A binder for this site has to hold on to a surface of mixed character, where helices and their adjoining loops present aliphatic side chains alongside polar groups and stretches of backbone. Covering the nonpolar parts is generally rewarded, but any polar group buried along the way needs a partner to replace the water it loses. The target is a winged helix-turn-helix domain-containing protein from Streptomyces umbrinus, and the binder is a nanobody of 124 residues.

Target sequence: MGQGRAAVLQALEDGGTTSEAARRAGVTSATVSEHVRILREAGLTASVRDRNTMLHVPTPLGLSLLTANRSGEVRRRGTESEEAVVC

Starting nanobody: QVQLVESGGSLVQPGGSLRLSCAASGRTSGILAMGWFRQAPGKEREFVAAIDLSGGVTNYADSAKGRFTLSRDNTKNTVYLQMNSLKPDDTAVYYCAALELPLASSISLLYDYWGQGTQVTVSS

Residues are numbered sequentially along each chain, without an antibody numbering scheme. Every structure and every statement about binding here comes from computational prediction, not measurement.

In the starting model, the nanobody's CDR2 lies against target residues Thr59 to Ser64, and Leu32 of CDR1 rests on target Leu65 and Ala68. Framework Phe47 covers target Ala42 and Gly43, while CDR3 reaches target Arg5, Ala42, Leu44 and Asn69. Each design is made from the best so far, the incumbent, and compared with it. Replacements are always in the nanobody.

Y111M is predicted to impair binding. Tyr111 of CDR3 packs against target Ala42, and with methionine the complex has no reliable pose. A broad, rigid ring may cover the small alanine better than a flexible chain can.

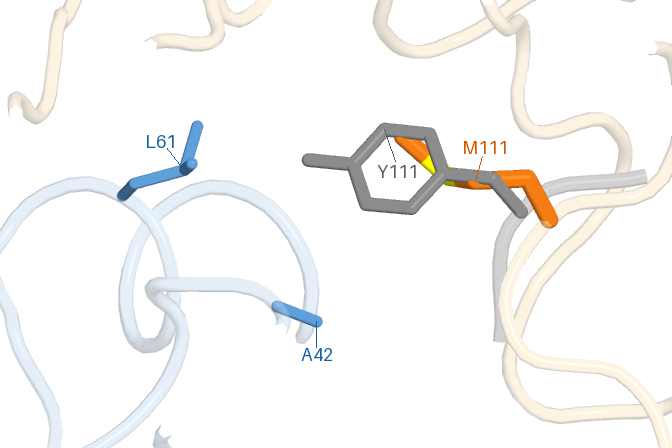
Y111M beside target Ala42 and Leu61, with the old side chain in gray, the new one in orange and target residues in blue. Here and below, any dashes link polar atoms that lie close in one sampled model; the discussion ignores those that don't recur across predictions.

With A50V, predicted affinity is lower. Ala50 of CDR2 only grazes target Leu61, and the valine design cannot be placed with confidence. A light contact need not mean spare room, and the branched side chain may crowd its surroundings.

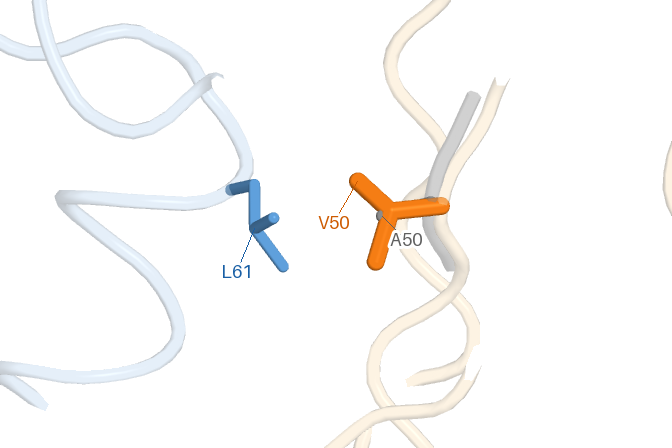
A50V near target Leu61.

The combination I51K, D52Y and L109M underperforms in silico. In the incumbent, Asp52 of CDR2 hydrogen-bonds to target Ser64 and packs against it, while Ile51 and Leu109 brush target Leu61 and Arg5, respectively. No dependable pose emerges. Exchanging a compact carboxylate for a bulky ring is a plausible cause, but the three replacements cannot be separated.

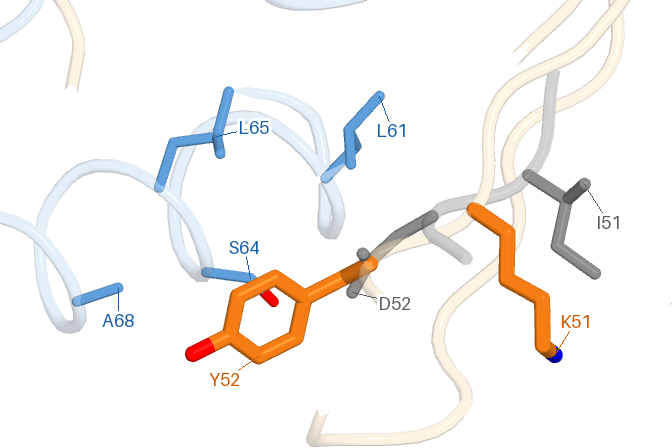
D52Y and I51K with target Leu61, Ser64, Leu65 and Ala68.

D52L alone comes out behind in the prediction, again without a settled pose. Leucine branches much as aspartate does but cannot accept a hydrogen bond from target Ser64. This suggests that the position needs polarity as well as shape.

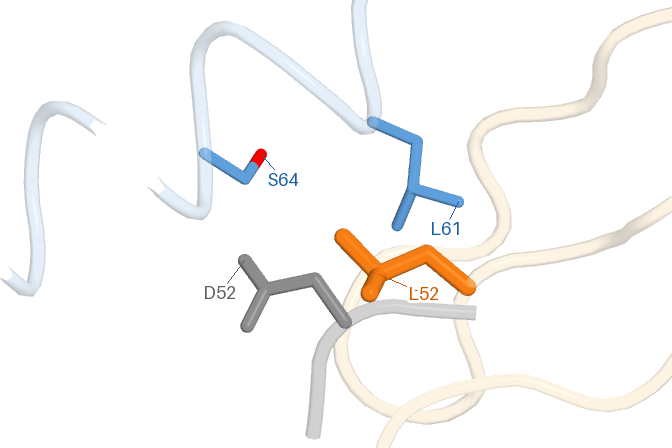
D52L beside target Leu61 and Ser64.

L101M with S105V leaves computed binding about level. Leu101 of CDR3 packs on target Asn69, and Ser105 has no persistent contact at this stage. The new pose is uncertain, so the tie says little about either side chain, and the starting design remains the incumbent.

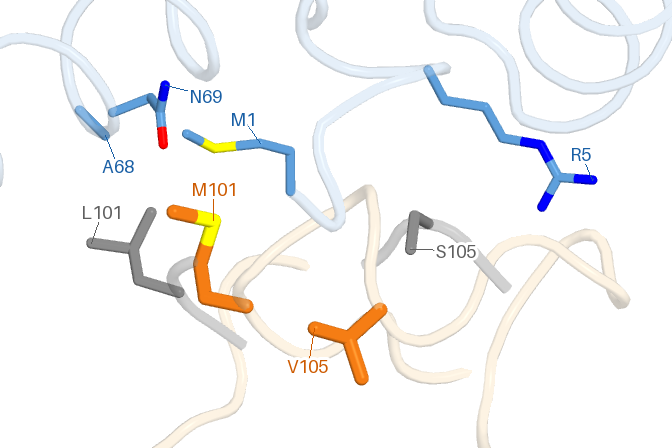
L101M and S105V with target Met1, Arg5, Ala68 and Asn69.

L32Q, I107L and L109G together are predicted to improve binding. Gln32 keeps the contact with target Leu65 but gives up Ala68. Leu107 lacks the backbone hydrogen bond that Ile107 makes to target Arg5, and Gly109 lightly touches Ile38 as well as Arg5. These contacts do not explain the gain, though glycine might let CDR3 settle differently. All three replacements pass into the new incumbent.

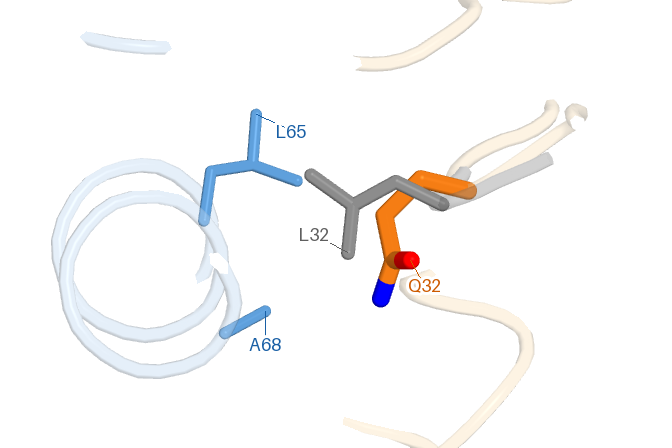
L32Q beside target Leu65 and Ala68.

Computed binding goes down with D52L, V57T and A104E, and the pose is unresolved. Val57 of CDR2 packs on target Pro60 and Ser64, and threonine puts a hydroxyl in place of one of its methyl groups. Ala104 has no stable contact here. Since D52L is already unfavorable alone in the prediction, the other two replacements cannot be judged.

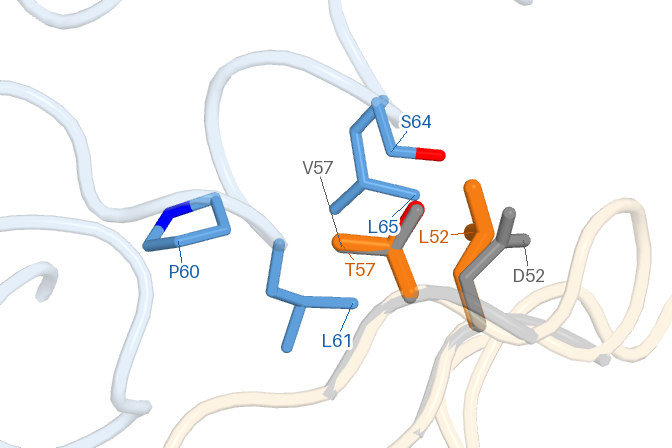
V57T and D52L, overlaid on the earlier design's pose, with target Pro60, Leu61, Ser64 and Leu65.

The design carrying L103I and G109K outperforms the incumbent in silico. Leu103, which by now only skims target Ala6, Leu9 and Leu65, gives way to an isoleucine that packs on Asn69 and hydrogen-bonds to it through its own backbone. Lys109 retains the faint contacts with target Arg5 and Ile38. Elsewhere, nanobody Ala33 and Asp52 gain packing on target Leu65, and Phe37 on Ala42.

Isoleucine branches next to the backbone and restricts its conformation, which may help seat CDR3. The pair does not isolate that effect, and both replacements are carried forward.

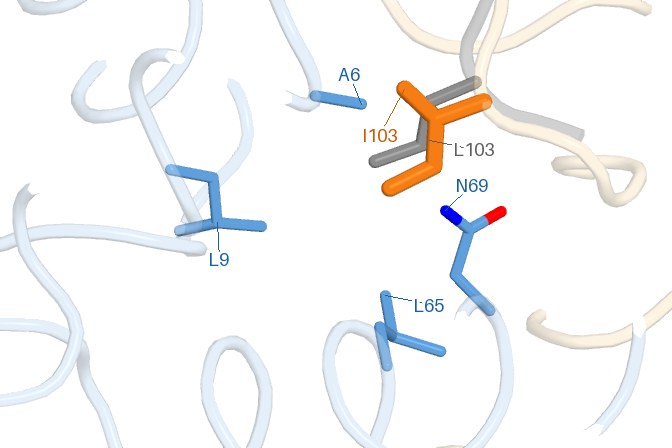
L103I among target Ala6, Leu9, Leu65 and Asn69.

With A104K, predicted affinity is much higher, and this design becomes the incumbent. Ala104 already makes a backbone hydrogen bond to target Arg5 in the preceding model, and Lys104 keeps it. No salt bridge appears, so the contacts leave this large gain unexplained. An effect on loop conformation or overall charge is possible.

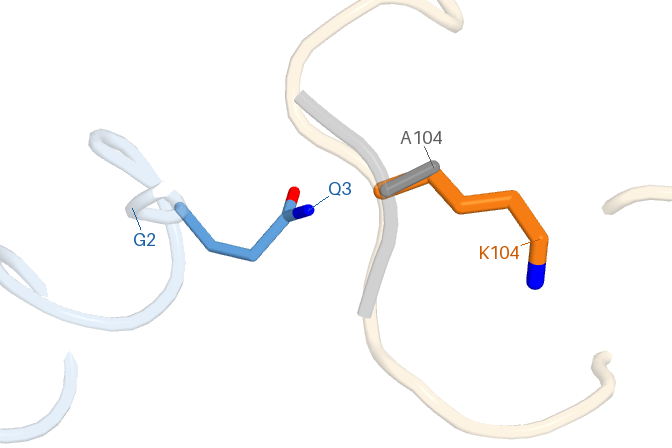
A104K near target Gly2 and Gln3.

D52S with G55D is predicted to impair binding. Ser52 still hydrogen-bonds to target Ser64, and Asp55 bonds to it too, where glycine has no steady contact. However, position 52 stops packing on target Ser64 and Leu65, nanobody Ala33 leaves Leu65, and Ile103 loses its hold on Asn69. New packing by nanobody Leu99 on target Leu65 and Leu110 on Leu39 apparently does not compensate. Satisfying the serine hydroxyl seems to be only part of what this patch requires.

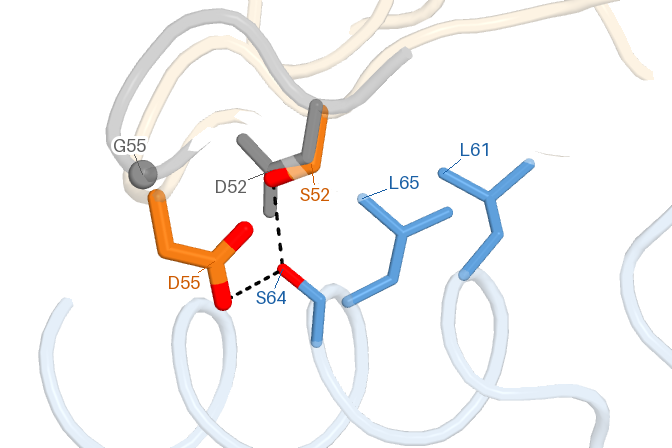
D52S and G55D with target Leu61, Ser64 and Leu65.

Computed binding goes down sharply with L101H. The incumbent's Leu101 packs on target Ala68 and Asn69, whereas the histidine design has no trustworthy pose. Given the earlier tie for a design containing methionine, a flexible aliphatic chain may suit this spot better than a flat, polar ring.

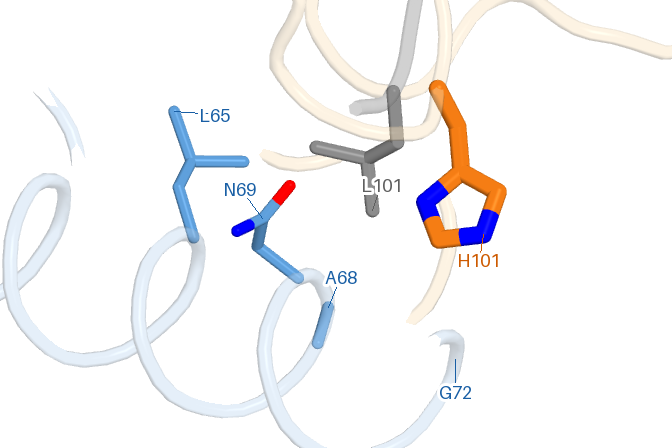
L101H, overlaid on the earlier design's pose, with target Leu65, Ala68, Asn69 and Gly72.

S105R, L107M and L110Y together come out far behind in the prediction. In the incumbent, Ser105 hydrogen-bonds through its backbone to target Gln3 and Arg5, and through its hydroxyl to the backbone of Gly4 and Arg5. Arg105 merely brushes these residues. Met107 preserves a backbone bond to Arg5 that Leu107 by now makes, and Tyr110 extends the leucine's packing on target Ala42 and Leu44 to Arg5, Ile38 and Leu39.

Nanobody Gln32 also gains packing on target Leu65 and Ala68, while Asp52 loses Leu65. The broader contact likely fails to repay the loss of the serine's hydrogen bonds, although no replacement is isolated here.

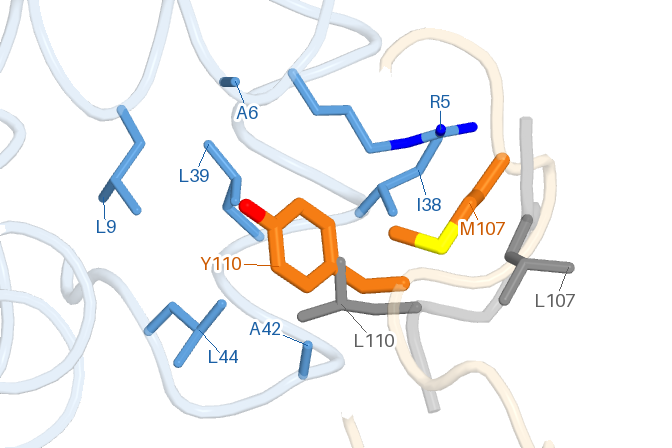
L110Y and L107M with target Arg5, Ala6, Leu9, Ile38, Leu39, Ala42 and Leu44.

I103M underperforms by a wide margin in silico. Ile103 packs on target Arg5 and Asn69 and keeps its backbone bond to Asn69, while methionine lies against Ala6, Leu9 and Leu65 instead. Nanobody Gln32 gains contact with Leu65, but Ser105 loses its bond to the Arg5 backbone. Reaching these hydrophobic neighbors seems to pull the loop away from its polar partners.

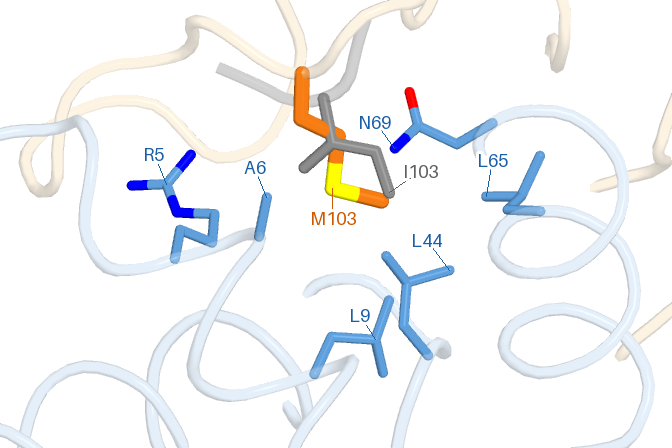
I103M among target Arg5, Ala6, Leu9, Leu44, Leu65 and Asn69.

With D52L and S105G, predicted affinity is far lower and no convincing pose is found. The design removes both the carboxylate that meets target Ser64 and the hydroxyl that meets the backbone of Gly4 and Arg5. Two separate polar anchors are probably weakened at once.

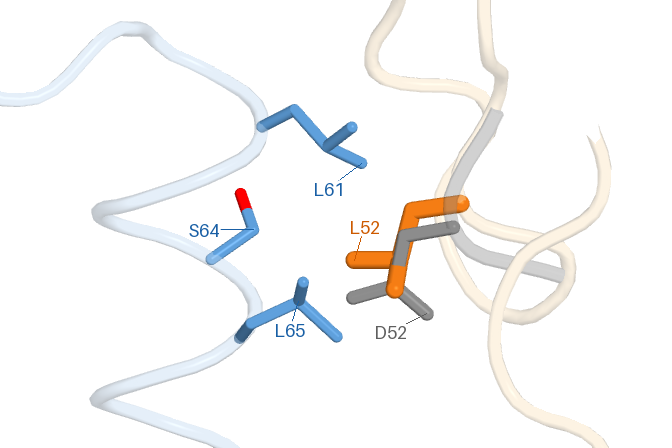
D52L beside target Leu61, Ser64 and Leu65.

Pairing D52L with S105T is also predicted to impair binding severely, with the pose again in doubt. Threonine keeps a hydroxyl that could in principle reach the same target backbone, but adds a methyl group. Because D52L is present, the result cannot show whether threonine itself is tolerated.

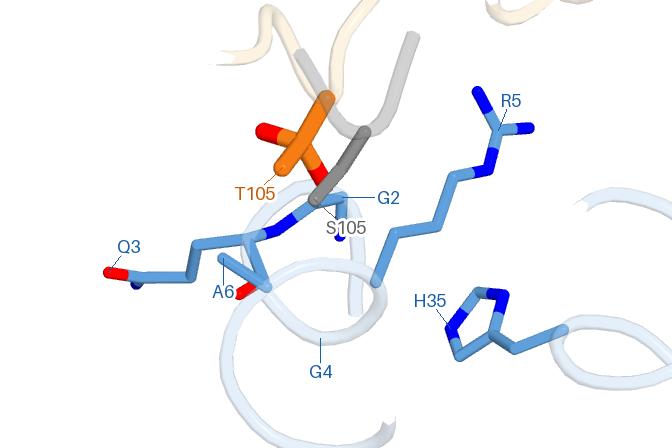
S105T with target Gly2, Gln3, Gly4, Arg5, Ala6 and His35.

L101F with S108P sends computed binding steeply down and yields no secure placement. Phenylalanine replaces the leucine on target Ala68 and Asn69, and proline constrains the CDR3 backbone where Ser108 grazes target Ile38. The result agrees with the histidine design in suggesting that rings fit position 101 poorly, though proline could also be responsible.

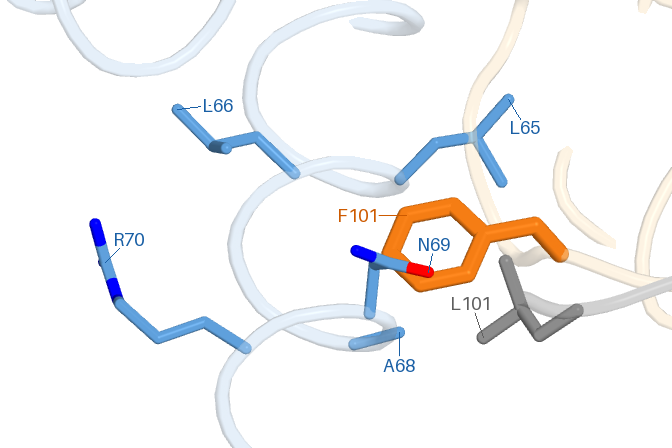
L101F, overlaid on the earlier design's pose, with target Leu65, Leu66, Ala68, Asn69 and Arg70.

S108L makes no appreciable difference to predicted affinity. Leucine, like serine, only just reaches target Ile38, so its extra nonpolar surface appears to go unused. The incumbent keeps Ser108.

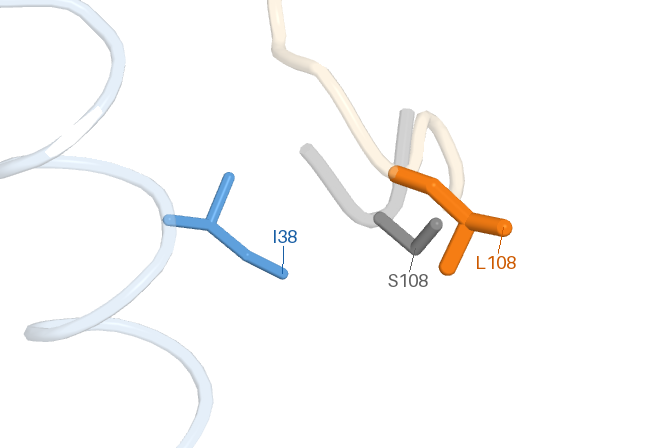
S108L near target Ile38.

I51V finishes about even with the incumbent in the prediction and is not adopted. Both side chains make only glancing contact with target Leu61, and nanobody Ser105 picks up packing on target Gly2. The extra carbon of isoleucine seems to matter little here.

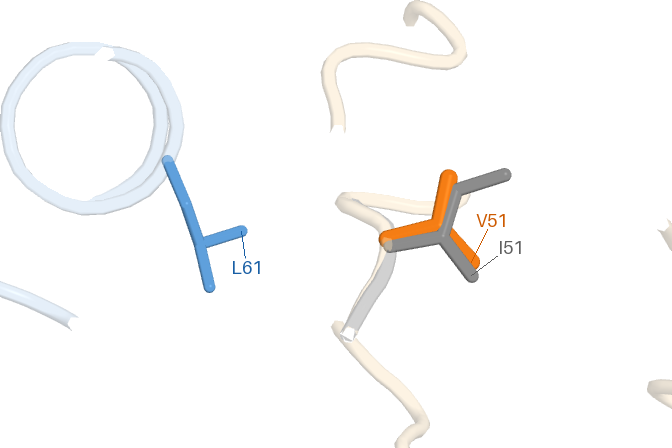
I51V near target Leu61.

V57I with I103L comes out well behind in the prediction. Ile57 packs on target Pro60 and Ser64 just as valine does, but Leu103 trades the contacts with Arg5 and Asn69 for Ala6. Nanobody Gln32 gains packing on target Leu65 and Ala68, while Asp52 loses Leu65 and Ser105 loses its bond to the Arg5 backbone. The resemblance to I103M points to position 103 as the likelier cause, and suggests that branching next to the backbone matters more there than hydrophobicity alone.

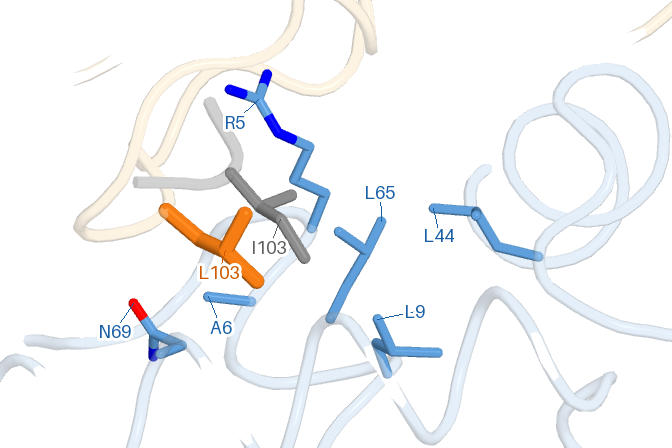
I103L among target Arg5, Ala6, Leu9, Leu44, Leu65 and Asn69.

The best design overall is the incumbent established by A104K. It differs from the start by L32Q, L103I, A104K, I107L and L109K, has a confidently modelled interface, and is predicted to bind far better.

Final nanobody: QVQLVESGGSLVQPGGSLRLSCAASGRTSGIQAMGWFRQAPGKEREFVAAIDLSGGVTNYADSAKGRFTLSRDNTKNTVYLQMNSLKPDDTAVYYCAALELPIKSSLSKLYDYWGQGTQVTVSS

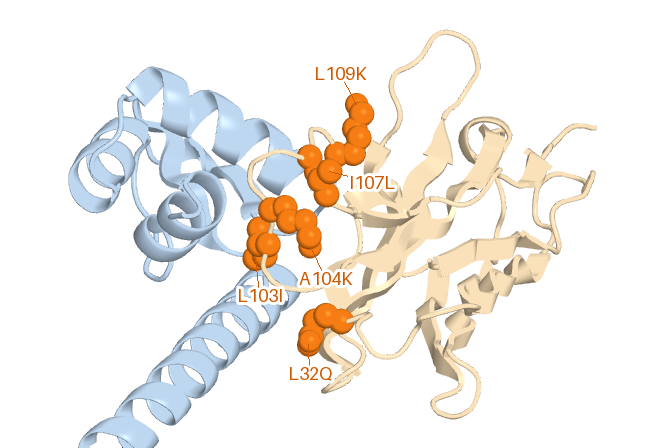
The whole final complex, with the target in pale blue, the nanobody in pale orange and side chains that differ from the start as orange spheres.

For this target, the predictions favor a CDR3 that links the region around Arg5 with Asn69. In the nanobody, that means isoleucine at 103, lysine at 104, a small hydroxyl-bearing serine at 105 and an aliphatic residue such as leucine at 101. Much of this attachment runs through the backbone, including that of Leu107, so side chains probably matter partly for how they shape the loop.

In CDR2, the predictions favor Asp52, which both hydrogen-bonds to target Ser64 and packs on Leu65, together with a small residue at 50. Val57 covers target Pro60, and Asn59 bonds to the backbone of Gly43. Around target Ala42, nanobody Phe37, Phe47, Leu110 and Tyr111 provide nonpolar cover, and the tyrosine also bonds to the alanine's backbone. Nanobody Glu44 remains close to the like-charged target Glu41, a possible repulsion left untested.

The predictions argue against leucine at 52, valine at 50, methionine at 103 or 111 and histidine at 101, and less directly against leucine at 103, phenylalanine at 101 and arginine at 105. Positions 51 and 108 tolerate valine and leucine, respectively. Added packing is not favored when it comes at the expense of the hydrogen bonds to target Arg5, Ser64 and Asn69.